Editing a nanobody against a DUF7718 domain-containing protein

The target, a DUF7718 domain-containing protein: MDKEYFLELEEGTIAYIYFKTENGDVVEFVVKLLLMLEGKWHEIMRYDSGHDCPHKDILNINGDVIRKIWYDFLDNGQALTMAITDMKENFEFYKERYQKWLKGN

The starting nanobody binder, numbered sequentially along its chain: QVKLEESGGGLVQAGGSLRLSCAASGRVSLIASMGWFRQTPGKERELVAAIRFFLDSGHYADSVKGRFTISRDNAKSTVYLQMNSLKPEDTAVYYCAARLVLKEPDYWGPGTQVTVSS

Structure prediction before any mutation:
């Protein structure tokens, strides 16, 4: 079973959430923080379950991954919950950091 | 606020191929997925294929897997359905559809007839 949905964190800022379950376990997930800039969605941060280990990617203004943080101590369900919580509680900090990079600060 | 324009339908013999196109215009940044549904008289519309824009992945009805390929052109907000190895049971009106981000209504194209003769 899989599911895809969006959370509106504020106007122009959303979290995209995808996950797949098998036998009640999360076997795959993707959570993206997306910022609307000049008519396009920009992915500024991503959590996902790829490479058999939950991890967080921080992206620059060119869409390059500039930092990875690995959560090898979490299962996918725990990591999915953490990712959603992080988006809800901390998106303003991540948005402000990304916007400073746009301005060259 | 999204408009969908379809092309590429028609008549083809079994074993042949067709390529459907669906061009989106308007508030295209709000589109989360696009895909194709089909309908025969007296039956409900059924999903054929869709592509999720935020995963860049396609998914397909079992009846078309391995024969149909959905793809998109990011620059033009256009989605394509390559239909190979067509069978008479693929005969239907094919509708392009777009699902938007958040709680917005879906948008639909006018439909294009695909007829596969034996």

All structures and binding effects described here are computed, not measured.

Round 1. Q: With leucine in place of Phe54 in CDR2, is the binder predicted to be tighter or looser than the starting design? A: Much looser. Phenylalanine lies against the target's Phe6, Tyr16, Leu34 and Trp41, and makes a backbone hydrogen bond with Lys32. Leucine keeps all but Trp41, which also loses its backbone hydrogen bond with binder Ser29. The smaller side chain probably fills this hydrophobic patch poorly. The starting design remains the running best.

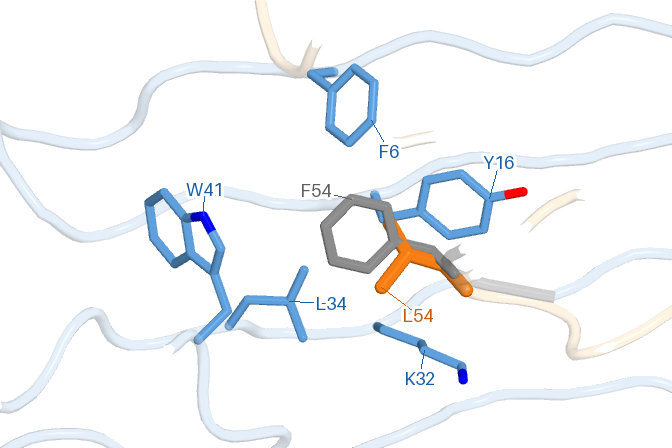
Leucine in place of Phe54, with the old side chain gray, the new one orange, and target Phe6, Tyr16, Lys32, Leu34 and Trp41 blue. Each close-up shows one of several predicted models, with close polar atoms joined by dashes; the text counts only contacts that most of the models share.

Round 2. Q: Does glutamate in place of Ala32 in CDR1 damage the interface? A: Yes, predicted binding suffers badly. Alanine rests against target Phe6, whereas the variant cannot be placed reliably on the target. A larger, charged side chain may fit poorly beside that ring.

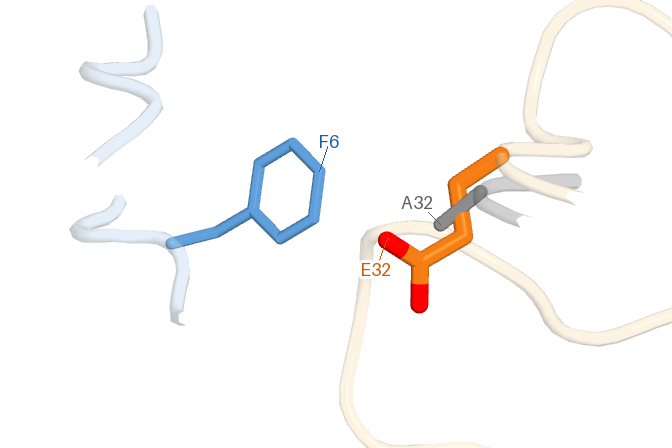
Glutamate in place of Ala32, with target Phe6.

Round 3. Q: Is serine in place of Glu104 in CDR3 tolerated without loss of affinity? A: Yes, predicted affinity is about the same. Neither residue touches the target consistently, which may be why the charge matters little. The edit is not kept.

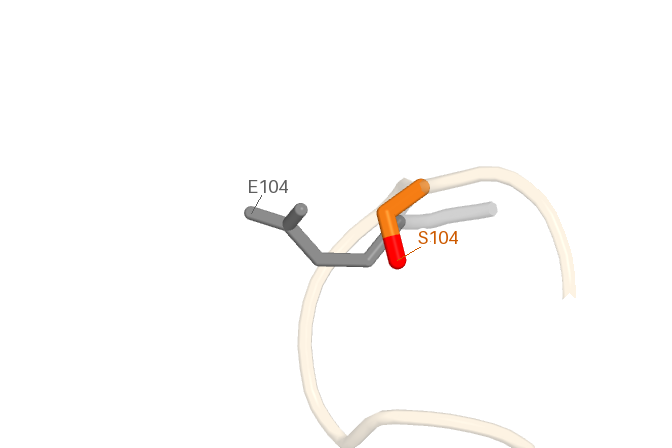
Serine in place of Glu104, with no target residue near enough to draw.

Round 4. Q: Relative to the running best, does isoleucine in place of Val101 in CDR3 give a tighter or a looser binder? A: Tighter, by prediction. Valine touches only target Phe6, while isoleucine also reaches Ile14 and Trp41. Its extra carbon probably buries more hydrophobic surface, outweighing binder Leu102's lost contact with target Glu8. The edit joins the running best.

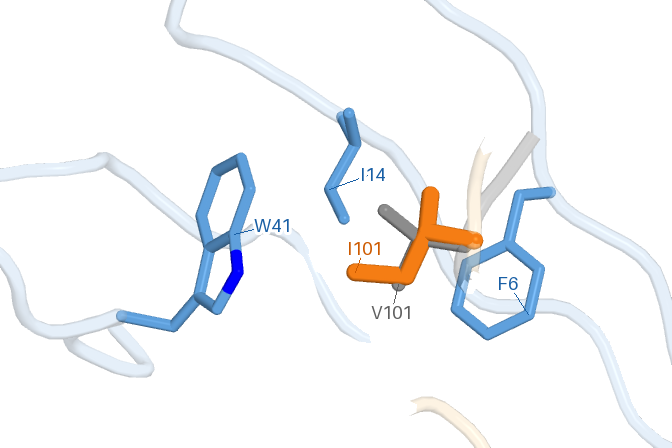
Isoleucine in place of Val101, with target Phe6, Ile14 and Trp41.

Round 5. Q: Does phenylalanine in place of Ser29 in CDR1 harm the interface? A: No, predicted binding holds about level. The backbone hydrogen bond with target Trp41 persists, and the ring adds a contact with target Met36 that brings no clear benefit. Ser29 stays.

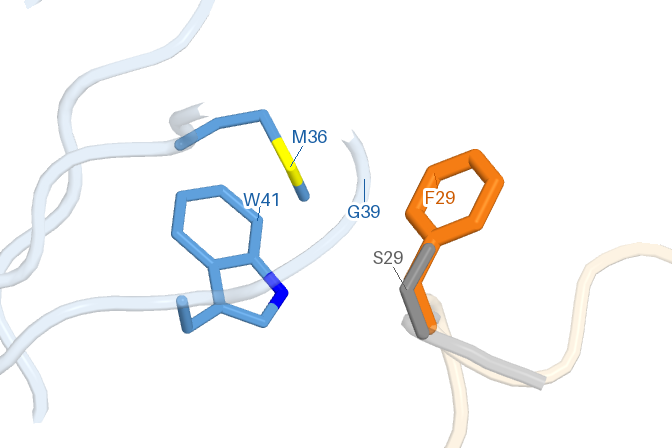
Phenylalanine in place of Ser29, with target Met36, Gly39 and Trp41.

Round 6. Q: Is phenylalanine in place of Leu102 in CDR3 tolerated? A: Yes, and predicted affinity even improves. Leucine has no lasting target contact in the running best, whereas phenylalanine settles against target Glu8. The broad ring plausibly covers the nonpolar stem of that glutamate. The edit is carried forward alongside Ile101.

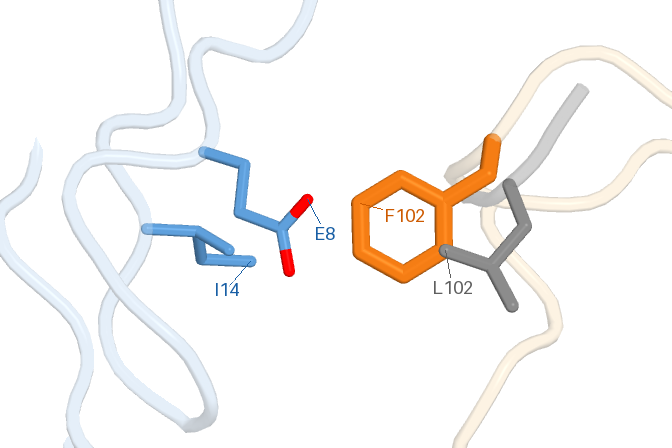
Phenylalanine in place of Leu102, with target Glu8 and Ile14.

Round 7. Q: Does glycine in place of Lys103 in CDR3 make the binder tighter or looser? A: Neither; computed affinity roughly matches the running best. The position has no stable target contact either way. Binder Phe102 picks up target Phe6 while binder Ile101 lets go of target Ile14, changes that may offset each other. Lys103 stays.

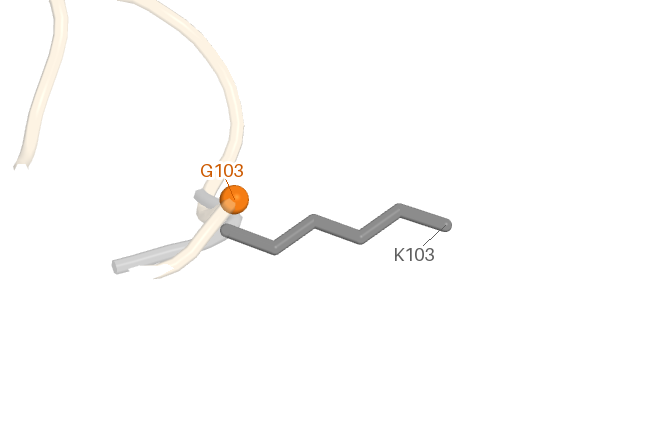
Glycine in place of Lys103, with no target residue close enough to show.

Round 8. Q: Does valine in place of the binder's Phe54 damage the interface? A: Yes, predicted binding suffers greatly. No dependable bound arrangement emerges, so the new contacts are unknown. Short, branched valine is probably unable to span target Phe6, Tyr16, Leu34 and Trp41 as the ring does.

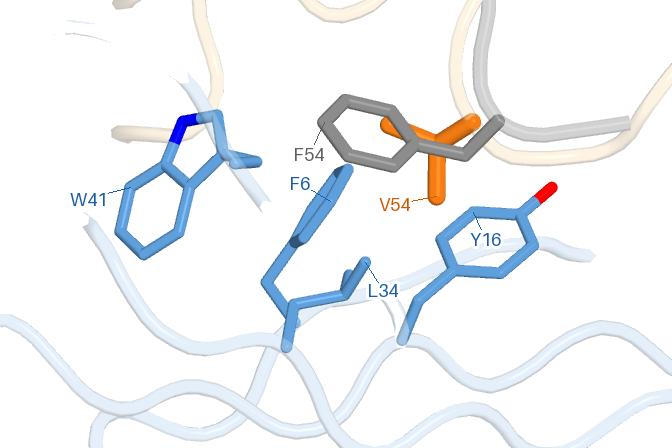
Valine in place of Phe54, laid onto the earlier design's pose, with target Phe6, Tyr16, Leu34 and Trp41.

Round 9. Q: Does the binder tolerate tyrosine in place of Phe54 without loss of affinity? A: No, predicted affinity falls. Tyrosine retains all of phenylalanine's contacts, but neighbouring binder Leu55 loses target Tyr16. The added hydroxyl may be costly to bury or may nudge the loop; the contacts at position 54 alone do not explain the loss.

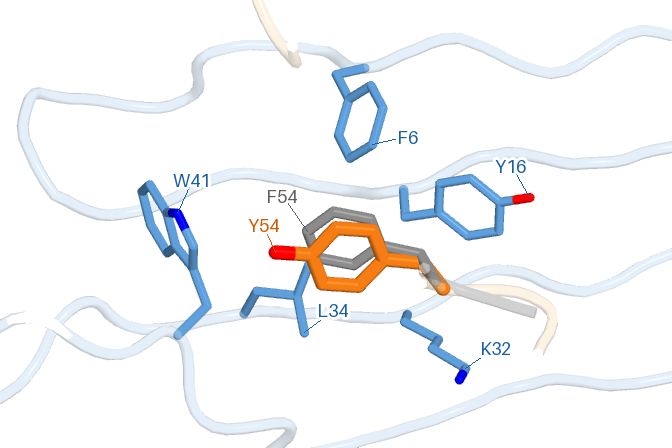
Tyrosine in place of Phe54, with target Phe6, Tyr16, Lys32, Leu34 and Trp41.

Round 10. Q: With glutamate in place of Asp106 in CDR3, is binding tighter or looser? A: Neither; modelled affinity is about unchanged. Neither acid engages the target steadily. Elsewhere, binder Arg99 regains a salt bridge with target Glu4 that it has in the starting design, while binder Ile101 loses target Ile14. The edit is not kept.

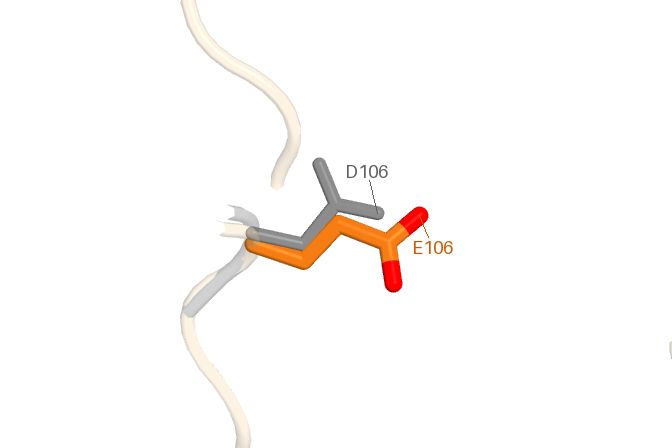
Glutamate in place of Asp106, with no target residue near enough to draw.

Round 11. Q: Does threonine in place of Ser57 in CDR2 hurt the interface? A: No, binding is expected to stay about the same. Neither side chain keeps contact with the target, so the extra methyl group presumably has little to act on. Ser57 stays.

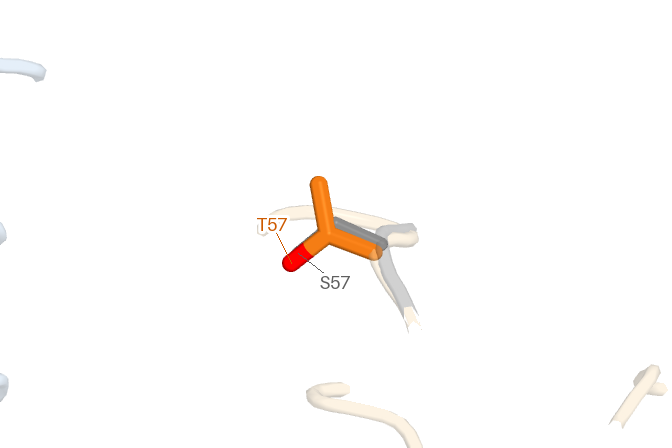
Threonine in place of Ser57, with no target residue close enough to show.

Round 12. Q: Is leucine in place of Arg52 in CDR2 tolerated? A: No, predicted affinity drops sharply. Arginine forms salt bridges with target Asp2 and Glu4 and also lies against Glu4. Leucine still touches Glu4 but has no charge to pair with either acid, suggesting that packing alone is not enough here.

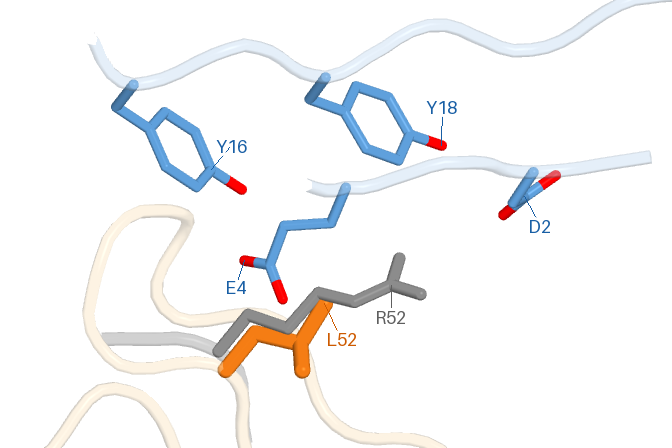
Leucine in place of Arg52, with target Asp2, Glu4, Tyr16 and Tyr18.

Round 13. Q: Relative to the running best, is the binder tighter or looser with methionine in place of Phe54? A: It is predicted to be looser. Methionine keeps target Phe6, Tyr16 and Leu34 and the backbone bond with Lys32, but misses Trp41. A flexible hydrophobic chain seems only a partial substitute for the flat ring.

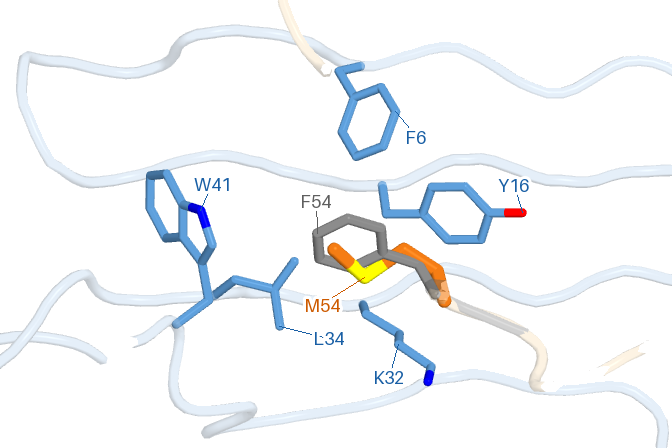
Methionine in place of Phe54, with target Phe6, Tyr16, Lys32, Leu34 and Trp41.

Round 14. Q: Does glutamate in place of the binder's Arg52 damage the interface? A: Yes, computed binding suffers severely. The salt bridges vanish, and a negative charge now sits near target Glu4, probably repelling it. The disturbance spreads: binder Leu55, Ile101 and Phe102 lose target Tyr16, Ile14 and Glu8, respectively.

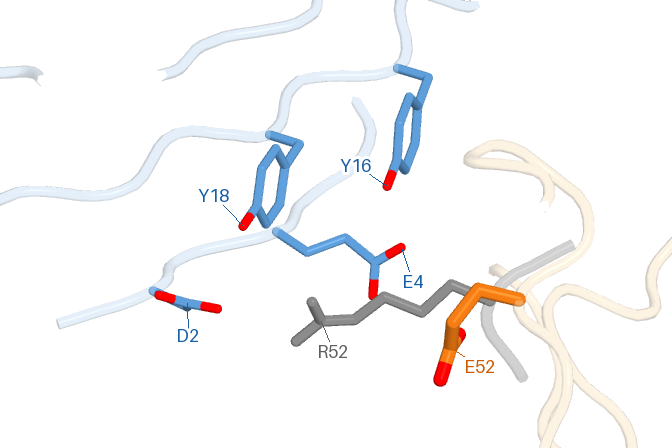
Glutamate in place of Arg52, with target Asp2, Glu4, Tyr16 and Tyr18.

Round 15. Q: Does the binder tolerate glutamine in place of Phe54? A: No, predicted affinity declines. Glutamine keeps target Phe6, Tyr16 and the backbone bond with Lys32, and adds a further hydrogen bond to that lysine. However, it gives up Leu34 and Trp41, and the polar gain apparently does not repay the lost hydrophobic contact.

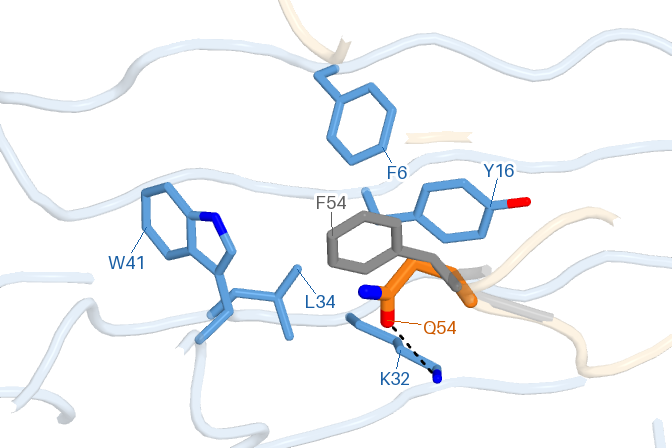
Glutamine in place of Phe54, with target Phe6, Tyr16, Lys32, Leu34 and Trp41.

Round 16. Q: Is the binder tighter or looser with leucine in place of Ile101 in CDR3? A: Looser, by prediction. Leucine still meets target Phe6 and Trp41 but no longer Ile14. Since the side chains are isomers, the position of the branch probably decides the fit.

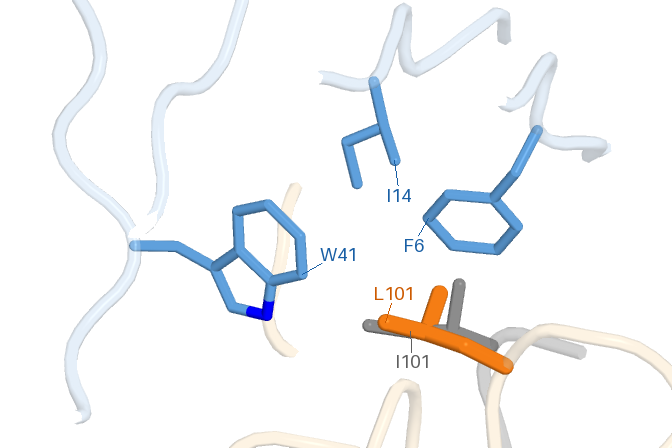
Leucine in place of Ile101, with target Phe6, Ile14 and Trp41.

Round 17. Q: Does asparagine in place of the binder's Arg52 harm the interface? A: Yes, predicted binding is far weaker. A hydrogen bond to target Glu4 replaces the salt bridges with Asp2 and Glu4, and binder Phe54 loses target Trp41. Asparagine is polar, but likely lacks the reach and charge these acids call for.

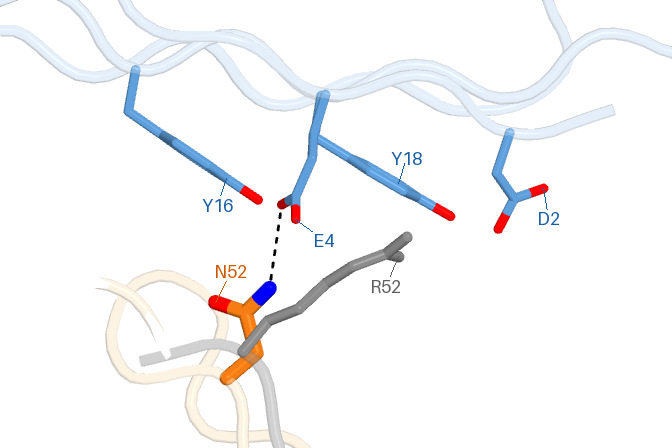
Asparagine in place of Arg52, with target Asp2, Glu4, Tyr16 and Tyr18.

The overall best design carries isoleucine in place of Val101 and phenylalanine in place of Leu102. It is predicted to bind better than the starting design, with moderate confidence in the modelled interface.

Its sequence: QVKLEESGGGLVQAGGSLRLSCAASGRVSLIASMGWFRQTPGKERELVAAIRFFLDSGHYADSVKGRFTISRDNAKSTVYLQMNSLKPEDTAVYYCAARLIFKEPDYWGPGTQVTVSS

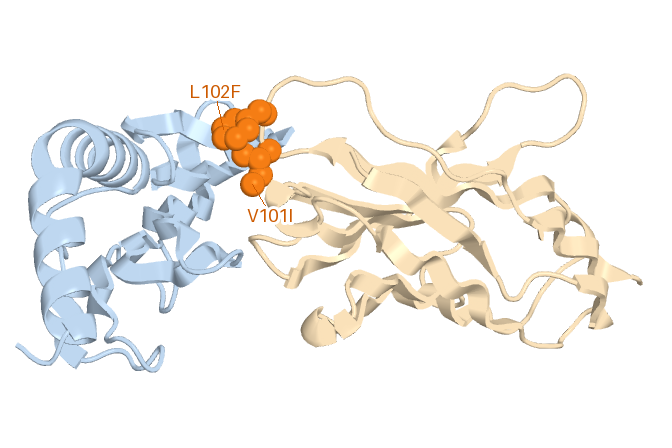
The whole final complex, with the target pale blue, the binder pale orange, and the Ile101 and Phe102 side chains as orange spheres.

Against this target, the predictions favor a binder that covers the hydrophobic side chains on its strands and pairs with the acids beside them. In CDR2, that means a long, positive arginine at 52 for target Asp2 and Glu4, and phenylalanine at 54 for target Phe6, Tyr16, Leu34 and Trp41. Binder Leu55 meets target Tyr16, Tyr18 and Val30, though alternatives there are untested. In CDR3, they favor isoleucine at 101 for target Phe6, Ile14 and Trp41, and a phenylalanine ring at 102 against target Glu8. The edits tried at binder positions 29, 57, 103, 104 and 106 make little predicted difference.

The predictions weigh most heavily against removing or reversing the binder's charge at 52, putting leucine or valine at 54, and exchanging the small alanine at 32 for glutamate. Leucine at 101 and tyrosine, methionine or glutamine at 54 cost less but are also disfavored, although the contacts do not fully explain the order among the replacements at 54.